# Mutations in an antibody Fv directed at a PemK/MazF family toxin

The target was a type II toxin-antitoxin system PemK/MazF family toxin from Erysipelotrichales.

Target sequence: MEILNNNIYWCDLPKYSNTILYKRRPCIVISNDIQNKGSKTVNVIPITSNLKRTDLPCHVMIDTGHEYGMAKAEQILTINKENVKWHIKPLDRREEKEVKCALLTQIGII

Starting Fv, numbered sequentially along each chain: VH: QVQLQQSGPRLVRPSQTLSLTCAISGDSANSGALPRSWIRQSPSRGLEWLGRTFPYRSVSNKYAVSVESRITVNPDTSRNQFTLQLNSVTPEDTALYYCARKPPDSDAFFLFDYWGQGTLVTVSS VL: QSALTQPASVSGSPGQSITISCTGTSSDIGYYGVVHWYQQHPDKAPKVLLYEDDKRASGVSSRFSGSKSGNTASLTISGLQAEDQADYHCQSLDSDNSYVFGGGTKLTVL

Computed backbone of the complex, before any changes:
């Protein structure tokens, strides 16, 4: 399966704690396509259906195809490619811009 | 408490349009982004999801394949309502119709915890 | 649109345990792997009973339990009581992102 930047995939997230999102859920692949092709790992941000604090700059509302969710840019995760299960859809133009902004804000660039 | 109150006609003639409204009260500030669905129930088919709308930004609706050529679900965010329109009805569309919504504080996907009271719609001549 | 398969009816005596099955396919339960259960008393809307296979909704007795294996989910009611007489529906999501329900099971308490 091809894994692409700025695309939503159904992923199996390992449980690290009750605070870090886990279980099978939609995630956005944020790693670049050089890593996505050449590495055993990818970087993702998880999407939750618990829509709390949607006004925070690190939270982005995403259409996951079956229901609306909130991507949490503060939870940047590294996962094995084998945990990326199914492609859902690419981000649309609004979603792509908002996710980029949320990530840059979260890592202190802007 | 969040409550879903349905309204609309109970009798519709074949070939006409079934139209129902669901009004939501007791919403939190985040409720506008929650998906809102129509589900119907009949003895022959049980519960059947029909479609949903996302009233947050102009995100596309999604409909069940069985009705997608005849259905429209429209939000009315100014009144915190949403509607079902089902065109060209037949007696097979006779059912108990529910509106439903996901709870805002749950991390469970595709869960319907808030339901309207139900509207029995009969399609007959 | 596919439906999940449930027995049409199940019966039991007070104090017994009963199990209601919900069987799907690789295109629904076997695809996303999440099942919800709803209880519906006569003339009332369905209420969430179990979510995400085995998690009880608020206020639901521990007599209700869930499990899932492959394409089949099960709802078990132990210590059967008269108020458990109701219709029970399972629900999942199919690979086309449609919400799918089981046909429903009428539980009769003898």
């Amino acid at each position: 399966m091809e894994i692409l930047n700025n695309n939503i995939y159904w992923c199996d997230l390992p449980k690290y704690s009750n605070t870090i999102l886990y279980k099978r859920r939609p995630c956005i692949v944020i790693s670049n396509d050089i890593q996505n092709k050449g590495s055993k790992t990818v970087n993702v941000i998880p999407i939750t259906s618990n829509l709390k604090r949607t006004d925070l700059p690190c939270h982005v509302m995403i259409d996951t195809g079956h229901e609306y969710g909130m991507a949490k840019a503060e939870q940047i995760l590294t996962i094995n490619k084998e945990n990326v299960k199914w492609h859902i859809k690419p981000l649309d133009r609004r979603e792509e811009k908002e996710v980029k902004c949320a990530l840059l804000t979260q890592i202190g660039i802007i | 408490q969040v409550q879903l109150q349905q309204s609309g006609p109970r009798l519709v003639r074949p070939s006409q349009t079934l139209s129902l409204t669901c009004a939501i009260s007791g919403d939190s500030a985040n409720s506008g982004a929650l998906p809102r669905s129509w589900i119907r129930q009949s003895p022959s088919r049980g519960l059947e999801w029909l479609g949903r709308t996302f009233p947050y930004r102009s995100v596309s609706n999604k409909y069940a394949v069985s009705v997608e050529s005849r259905i429209t679900v429209n939000p009315d965010t100014s009144r915190n309502q949403f509607t079902l329109q089902l065109n060209s009805v037949t007696p097979e569309d006779t059912a108990l119709y529910y509106c439903a919504r996901k709870p805002p504080d749950s991390d469970a996907f595709f869960l319907f915890d808030y339901w309207g009271q139900g509207t029995l719609v009969t399609v007959s001549s | 649109q596919s439906a999940l398969t449930q027995p049409a009816s199940v019966s039991g005596s007070p104090g017994q345990s009963i199990t209601i099955s919900c069987t799907g396919t690789s295109s629904d339960i076997g695809y996303y792997g999440v099942v919800h259960w709803y209880q519906q008393h006569p003339d009332k809307a369905p209420k969430v009973l179990l979510y995400e296979d085995d998690k009880r909704a608020s206020g639901v007795s521990s007599r209700f339990s869930g499990s899932k294996s492959g394409n089949t989910a099960s709802l078990t009611i132990s210590g059967l009581q008269a108020e458990d007489q109701a219709d029970y529906h399972c629900q999942s999501l199919d690979s086309d992102n449609s919400y799918v329900f089981g046909g429903g099971t009428k539980l009769t308490v003898l």

All structures and effects on binding described here were computed predictions, not measurements.

Trial 1. The mutation D107K reversed a charge in heavy-chain CDR-H3, where the aspartate had formed salt bridges with target K23 and R25 and hydrogen bonds with target T48 and S49. For the binder carrying D107K, the predicted association was strongly disfavored relative to the parent (the best design so far), which was retained. The variant could not be placed reliably on the target, but a lysine would probably be repelled by this basic patch.

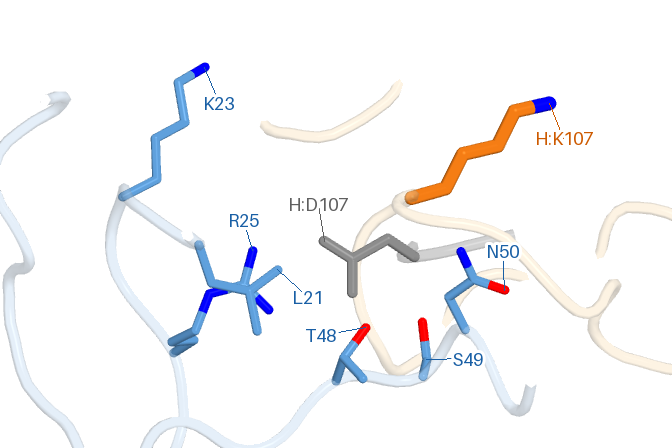
Heavy-chain D107K is shown near target K23, R25, T48 and S49, with the old side chain gray, the new one orange and target residues blue. Each close-up shows one of several predicted models, with close polar atoms joined by dashes; the text goes by what most predictions agree on, which may be fewer bonds.

Trial 2. Heavy-chain K102Y replaced a CDR-H3 lysine that hydrogen-bonded to target S49 and lay against target E67. Of the two designs, the better predicted binder was by far the parent. The modelled complex was too uncertain to yield contacts. A rigid, uncharged ring may have suited the space beside the glutamate less well than a flexible cation.

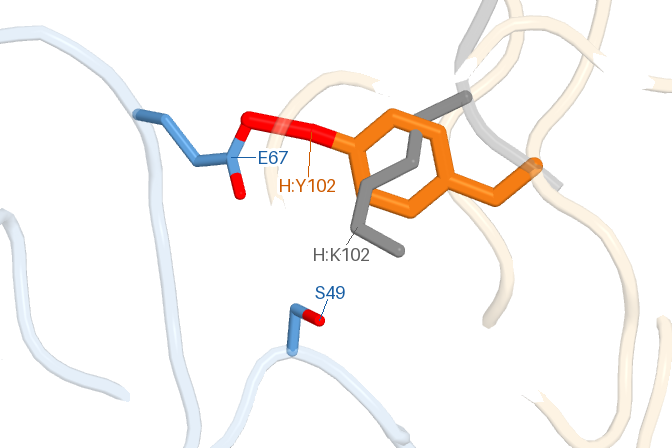
Heavy-chain K102Y is shown with target S49 and E67.

Trial 3. Heavy-chain F109W enlarged a CDR-H3 ring that rested against target P26, T48, S49 and E67. The F109W form was predicted to perform better than the parent and was carried forward. The tryptophan kept those contacts and also reached target I47, T64 and G69, suggesting that the indole filled the pocket more completely.

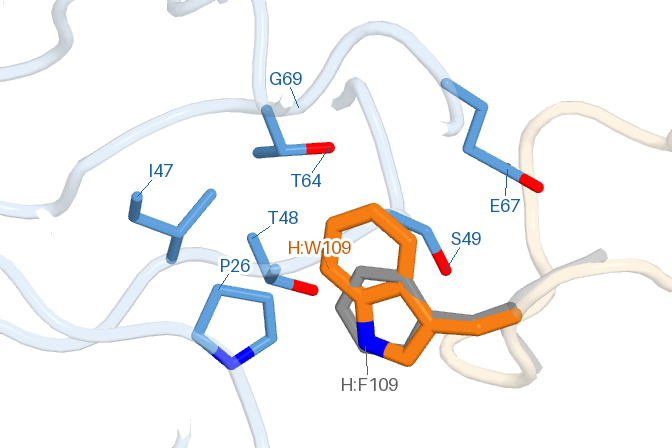
Heavy-chain F109W is shown among target P26, I47, T48, S49, T64, E67 and G69.

Trial 4. Heavy-chain D107E+F110P lengthened the aspartate facing target K23 and R25 and replaced a CDR-H3 phenylalanine that touched target W10 and H66 and hydrogen-bonded through its backbone to target E67. With these mutations, predicted affinity fell steeply, and the pair was discarded. No dependable binding geometry emerged. Glutamate may have been too long, or proline may have distorted the loop backbone, but the effects were not separated.

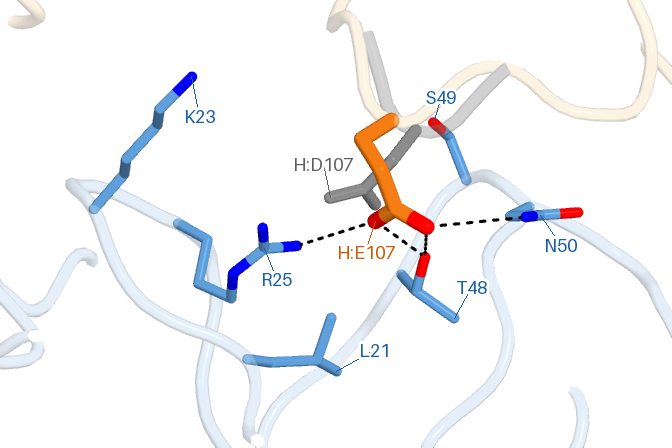
Heavy-chain D107E is shown with target K23, R25, T48 and S49.

Trial 5. Light-chain Y32A removed a CDR-L1 ring that lay against target W10. In this variant, the modelled bond with the target was stronger than in the parent, and the mutation was kept. The alanine only grazed target W10 and R24, but light-chain Y31 gained a hydrogen bond to the former and the light-chain G30 backbone to the latter. Removing bulk may have let the loop settle more favorably. The gain came although heavy-chain D107 lost its hold on target K23 and heavy-chain F110 parted from target W10.

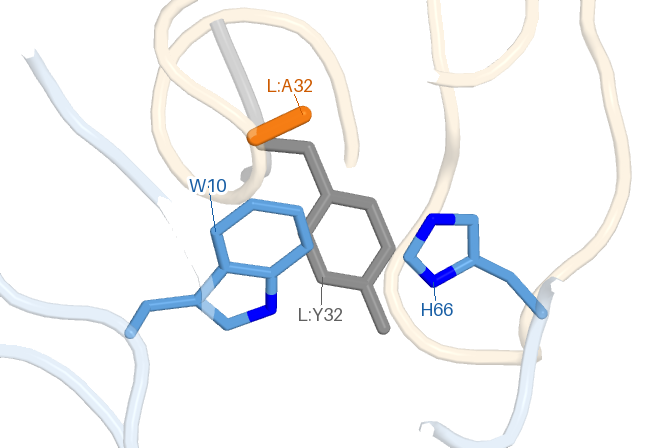
Light-chain Y32A is shown with target W10 and H66.

Trial 6. Heavy-chain R57N + light-chain E52S altered a CDR-H2 arginine with no persistent target contact and a CDR-L2 glutamate whose backbone hydrogen-bonded to target K23. For the binder carrying both, the predicted association was on par with the parent, which stayed in place. The serine preserved the backbone bond, which presumably needed no acidic side chain. Contacts shifted elsewhere, including the loss of that between heavy-chain L34 and target L51, with little net effect.

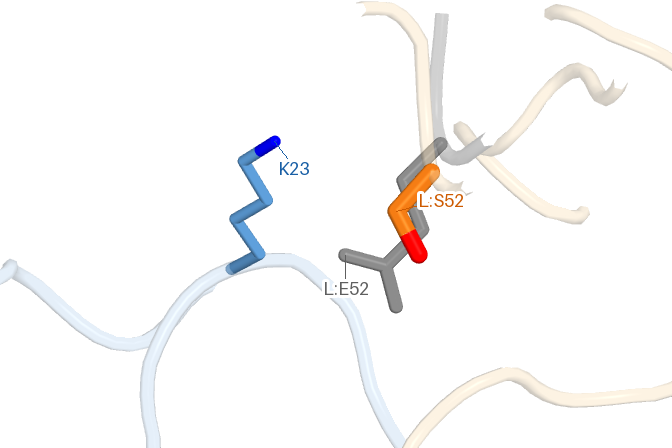
Light-chain E52S is shown beside target K23.

Trial 7. Heavy-chain F54S replaced a CDR-H2 phenylalanine that leaned on target E67. Neither the parent nor the variant was clearly the better predicted binder, so the parent was retained. The serine merely brushed target Y68, implying that the ring's contact had contributed little.

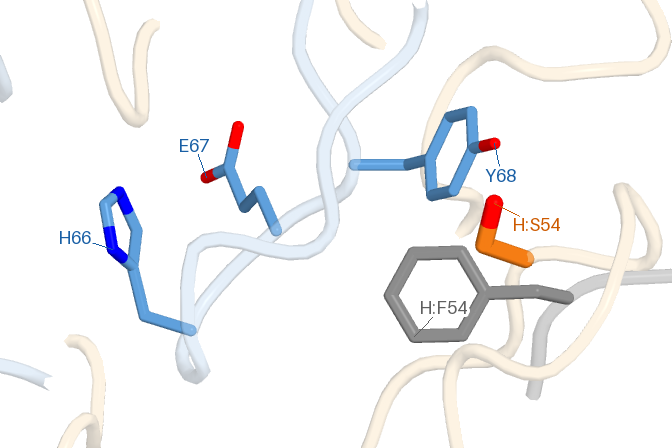
Heavy-chain F54S is shown with target H66, E67 and Y68.

Trial 8. Heavy-chain W109T replaced the indole nestled among target P26, I47, T48, S49, T64, H66, E67 and G69. The W109T form was predicted to perform far worse than the parent and was dropped. Threonine reached only target E67, and hydrogen bonds from heavy-chain K102 to target S49 and from light-chain Y99 to target E67 disappeared. Together with trial 3, this suggested that the pocket rewarded a large aromatic surface.

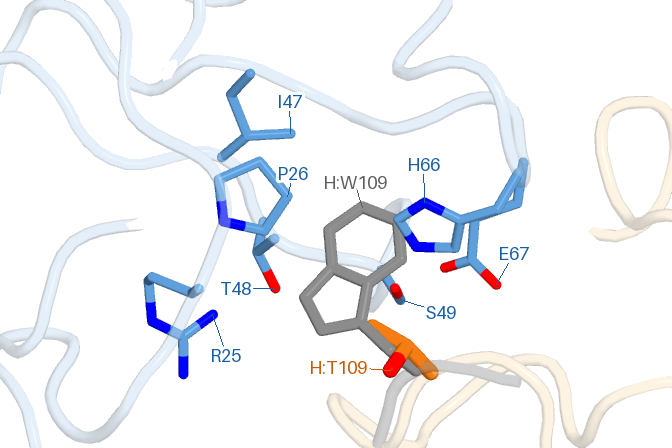
Heavy-chain W109T is shown with target P26, I47, T48, S49, H66 and E67.

Trial 9. Heavy-chain K102Y + light-chain K55G changed the lysine bonded to target S49 and a CDR-L2 lysine lying near the like charge of target K23. With the binder so modified, computed affinity fell sharply, and the parent stood. The tyrosine hydrogen-bonded to target E67 instead of S49, while the glycine made no lasting contact. Because K102Y alone had been very unfavorable in trial 2, it was the likelier cause, and any relief of charge repulsion did not compensate.

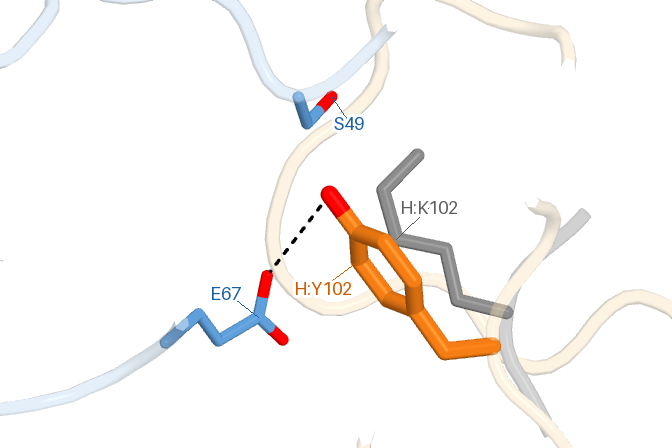
Heavy-chain K102Y is shown beside target S49 and E67.

Trial 10. Light-chain N97L replaced a CDR-L3 asparagine that touched target G65 and H66 and hydrogen-bonded to the G65 backbone. In the N97L variant, predicted binding was weaker than in the parent, which was kept. Leucine maintained the packing but not the hydrogen bond, and light-chain Y99 lost its bond to target E67. A polar group therefore seemed useful against this target loop.

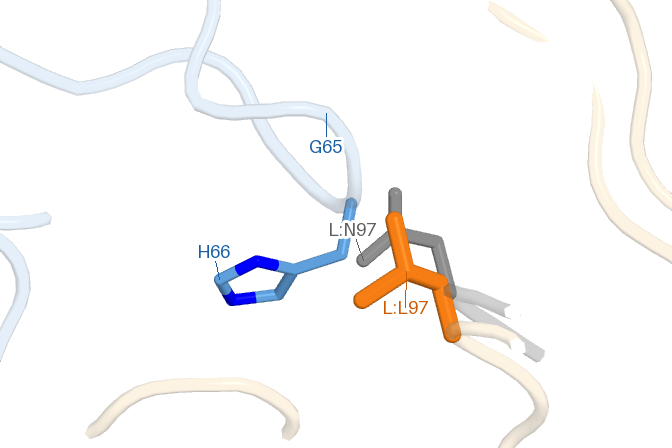
Light-chain N97L is shown with target G65 and H66.

Trial 11. Heavy-chain D107S + light-chain N97S shortened both the aspartate engaging target R25, T48 and S49 and the asparagine bonded to target G65. For the binder carrying this pair, the computed association was disfavored relative to the parent, and neither mutation was adopted. Heavy-chain S107 retained only backbone bonding to target S49, while light-chain S97 hydrogen-bonded to target H66. Loss of the salt bridge was a plausible cause, although neither serine was tested alone.

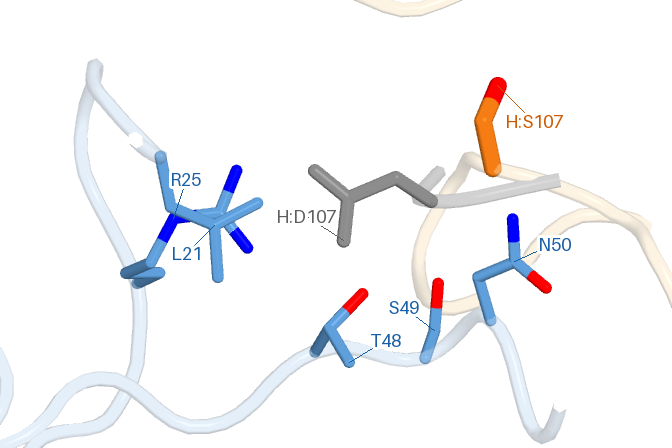
Heavy-chain D107S is shown with target R25, T48 and S49.

Trial 12. Heavy-chain S106E added a charge at a CDR-H3 position whose backbone hydrogen-bonded to target S49 and N50. Of the parent and the variant, neither was predicted to be the better binder, and the parent remained. The bond to target S49 survived and that to N50 did not. The position probably tolerated the change because it worked through its main chain.

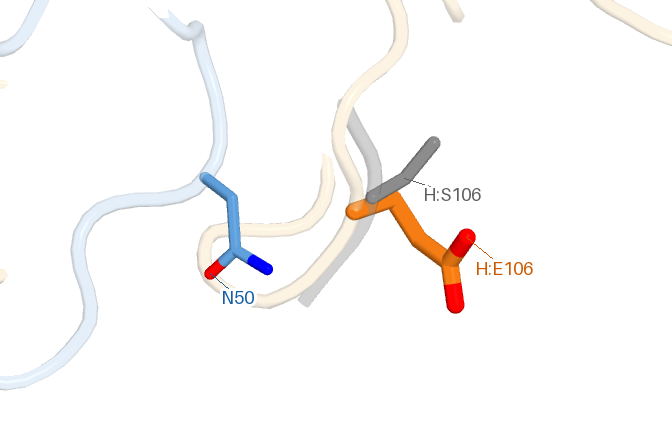
Heavy-chain S106E is shown beside target N50.

Trial 13. Heavy-chain R57N was next made alone, replacing the CDR-H2 arginine that had no stable partner in the parent complex. The R57N form was predicted to perform on a par with the parent and was not taken up. Asparagine found no partner either, consistent with a position of little importance in this background.

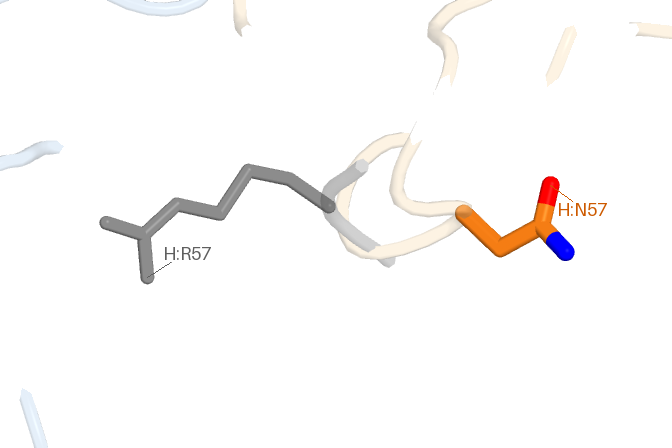
Heavy-chain R57N is shown with the old binder overlaid on the new pose and no target residue near enough to draw.

Trial 14. Light-chain Y31N replaced a CDR-L1 tyrosine that lay against target W10 and W86, hydrogen-bonded to W10, and bonded through its backbone to target R24 and W86. Through this mutation the predicted affinity fell, so the tyrosine stayed. Asparagine kept only the contact with target W86, and light-chain G30 lost its bond to target R24. The ring probably both covered the tryptophans and held its loop in position.

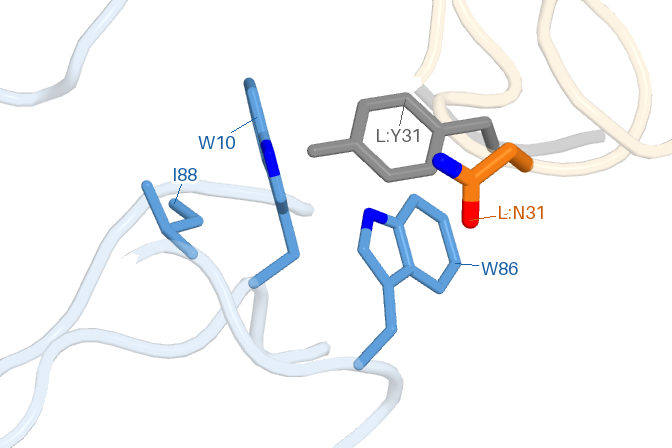
Light-chain Y31N is shown with target W10, W86 and I88.

Trial 15. Heavy-chain F110G removed the side chain of a residue that, in the parent, engaged the target only by backbone hydrogen bonding to its E67. In the F110G variant, modelled binding was stronger, and it became the parent. Glycine kept that bond, light-chain A32 settled against target W10, and the light-chain D94 backbone bonded to target H66, although heavy-chain W109 lost contact with target H66 and G69. Removing the ring may have made room for the light chain while sparing the backbone amide hydrogen that proline lacks.

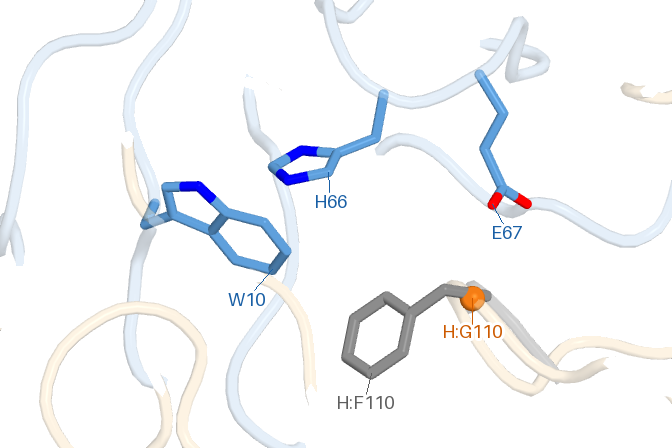
Heavy-chain F110G is shown with target W10, H66 and E67.

Trial 16. Heavy-chain P55Y+D113H changed residues in CDR-H2 and CDR-H3, respectively, neither of which touched the target consistently. For the binder carrying both, the predicted association was favored over the parent, and the pair was kept. The new residues likewise made no lasting contact, but heavy-chain L34, Y56 and R57 came to rest on target L51, Y68 and R94, respectively. Direct contacts thus did not explain the gain. The loops may have been reshaped, though neither mutation could be credited individually.

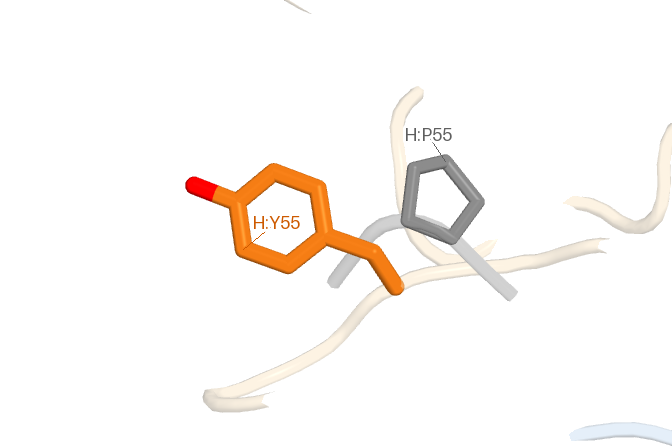
Heavy-chain P55Y is shown with no target residue near enough to draw.

The best design overall carried heavy-chain P55Y+F109W+F110G+D113H and light-chain Y32A. It was predicted to bind far better than the starting Fv, and its interface was modelled with confidence.

Final sequence: VH: QVQLQQSGPRLVRPSQTLSLTCAISGDSANSGALPRSWIRQSPSRGLEWLGRTFYYRSVSNKYAVSVESRITVNPDTSRNQFTLQLNSVTPEDTALYYCARKPPDSDAWGLFHYWGQGTLVTVSS VL: QSALTQPASVSGSPGQSITISCTGTSSDIGYAGVVHWYQQHPDKAPKVLLYEDDKRASGVSSRFSGSKSGNTASLTISGLQAEDQADYHCQSLDSDNSYVFGGGTKLTVL

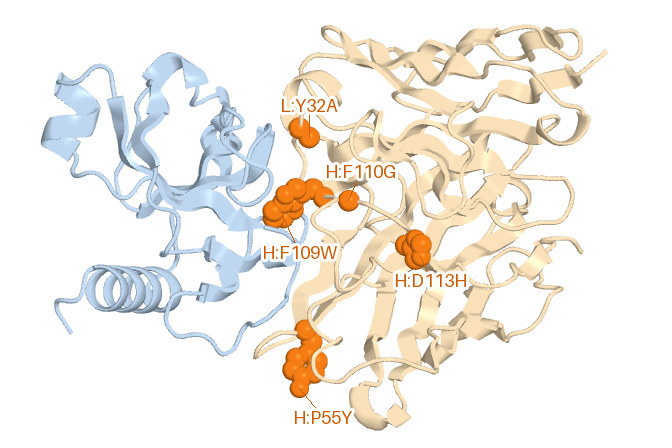
The whole final complex is shown with the target pale blue, the binder pale orange and the side chains that differ from the start as orange spheres.

Taken together, the predictions favored an interface anchored by heavy-chain CDR-H3. They preferred tryptophan at heavy-chain 109 for the pocket around target P26, I47 and T48, aspartate at heavy-chain 107 for target R25, T48 and S49, and lysine at heavy-chain 102 for target S49 and E67. In support, they favored an aromatic light-chain Y31 against target W10 and W86, and a polar light-chain N97 beside target G65. Small residues were preferred at light-chain 32 and heavy-chain 110, near target W10, and heavy-chain Y55 and H113 were favored as a pair. Heavy-chain 54, 57 and 106 and light-chain 52 tolerated the substitutions tried. The predictions argued against a positive charge at heavy-chain 107, tyrosine at heavy-chain 102, loss of the ring at heavy-chain 109 or light-chain 31, and leucine at light-chain 97. Glutamate or serine at heavy-chain 107 and proline at heavy-chain 110 also appeared best avoided, though each was assessed only alongside another mutation.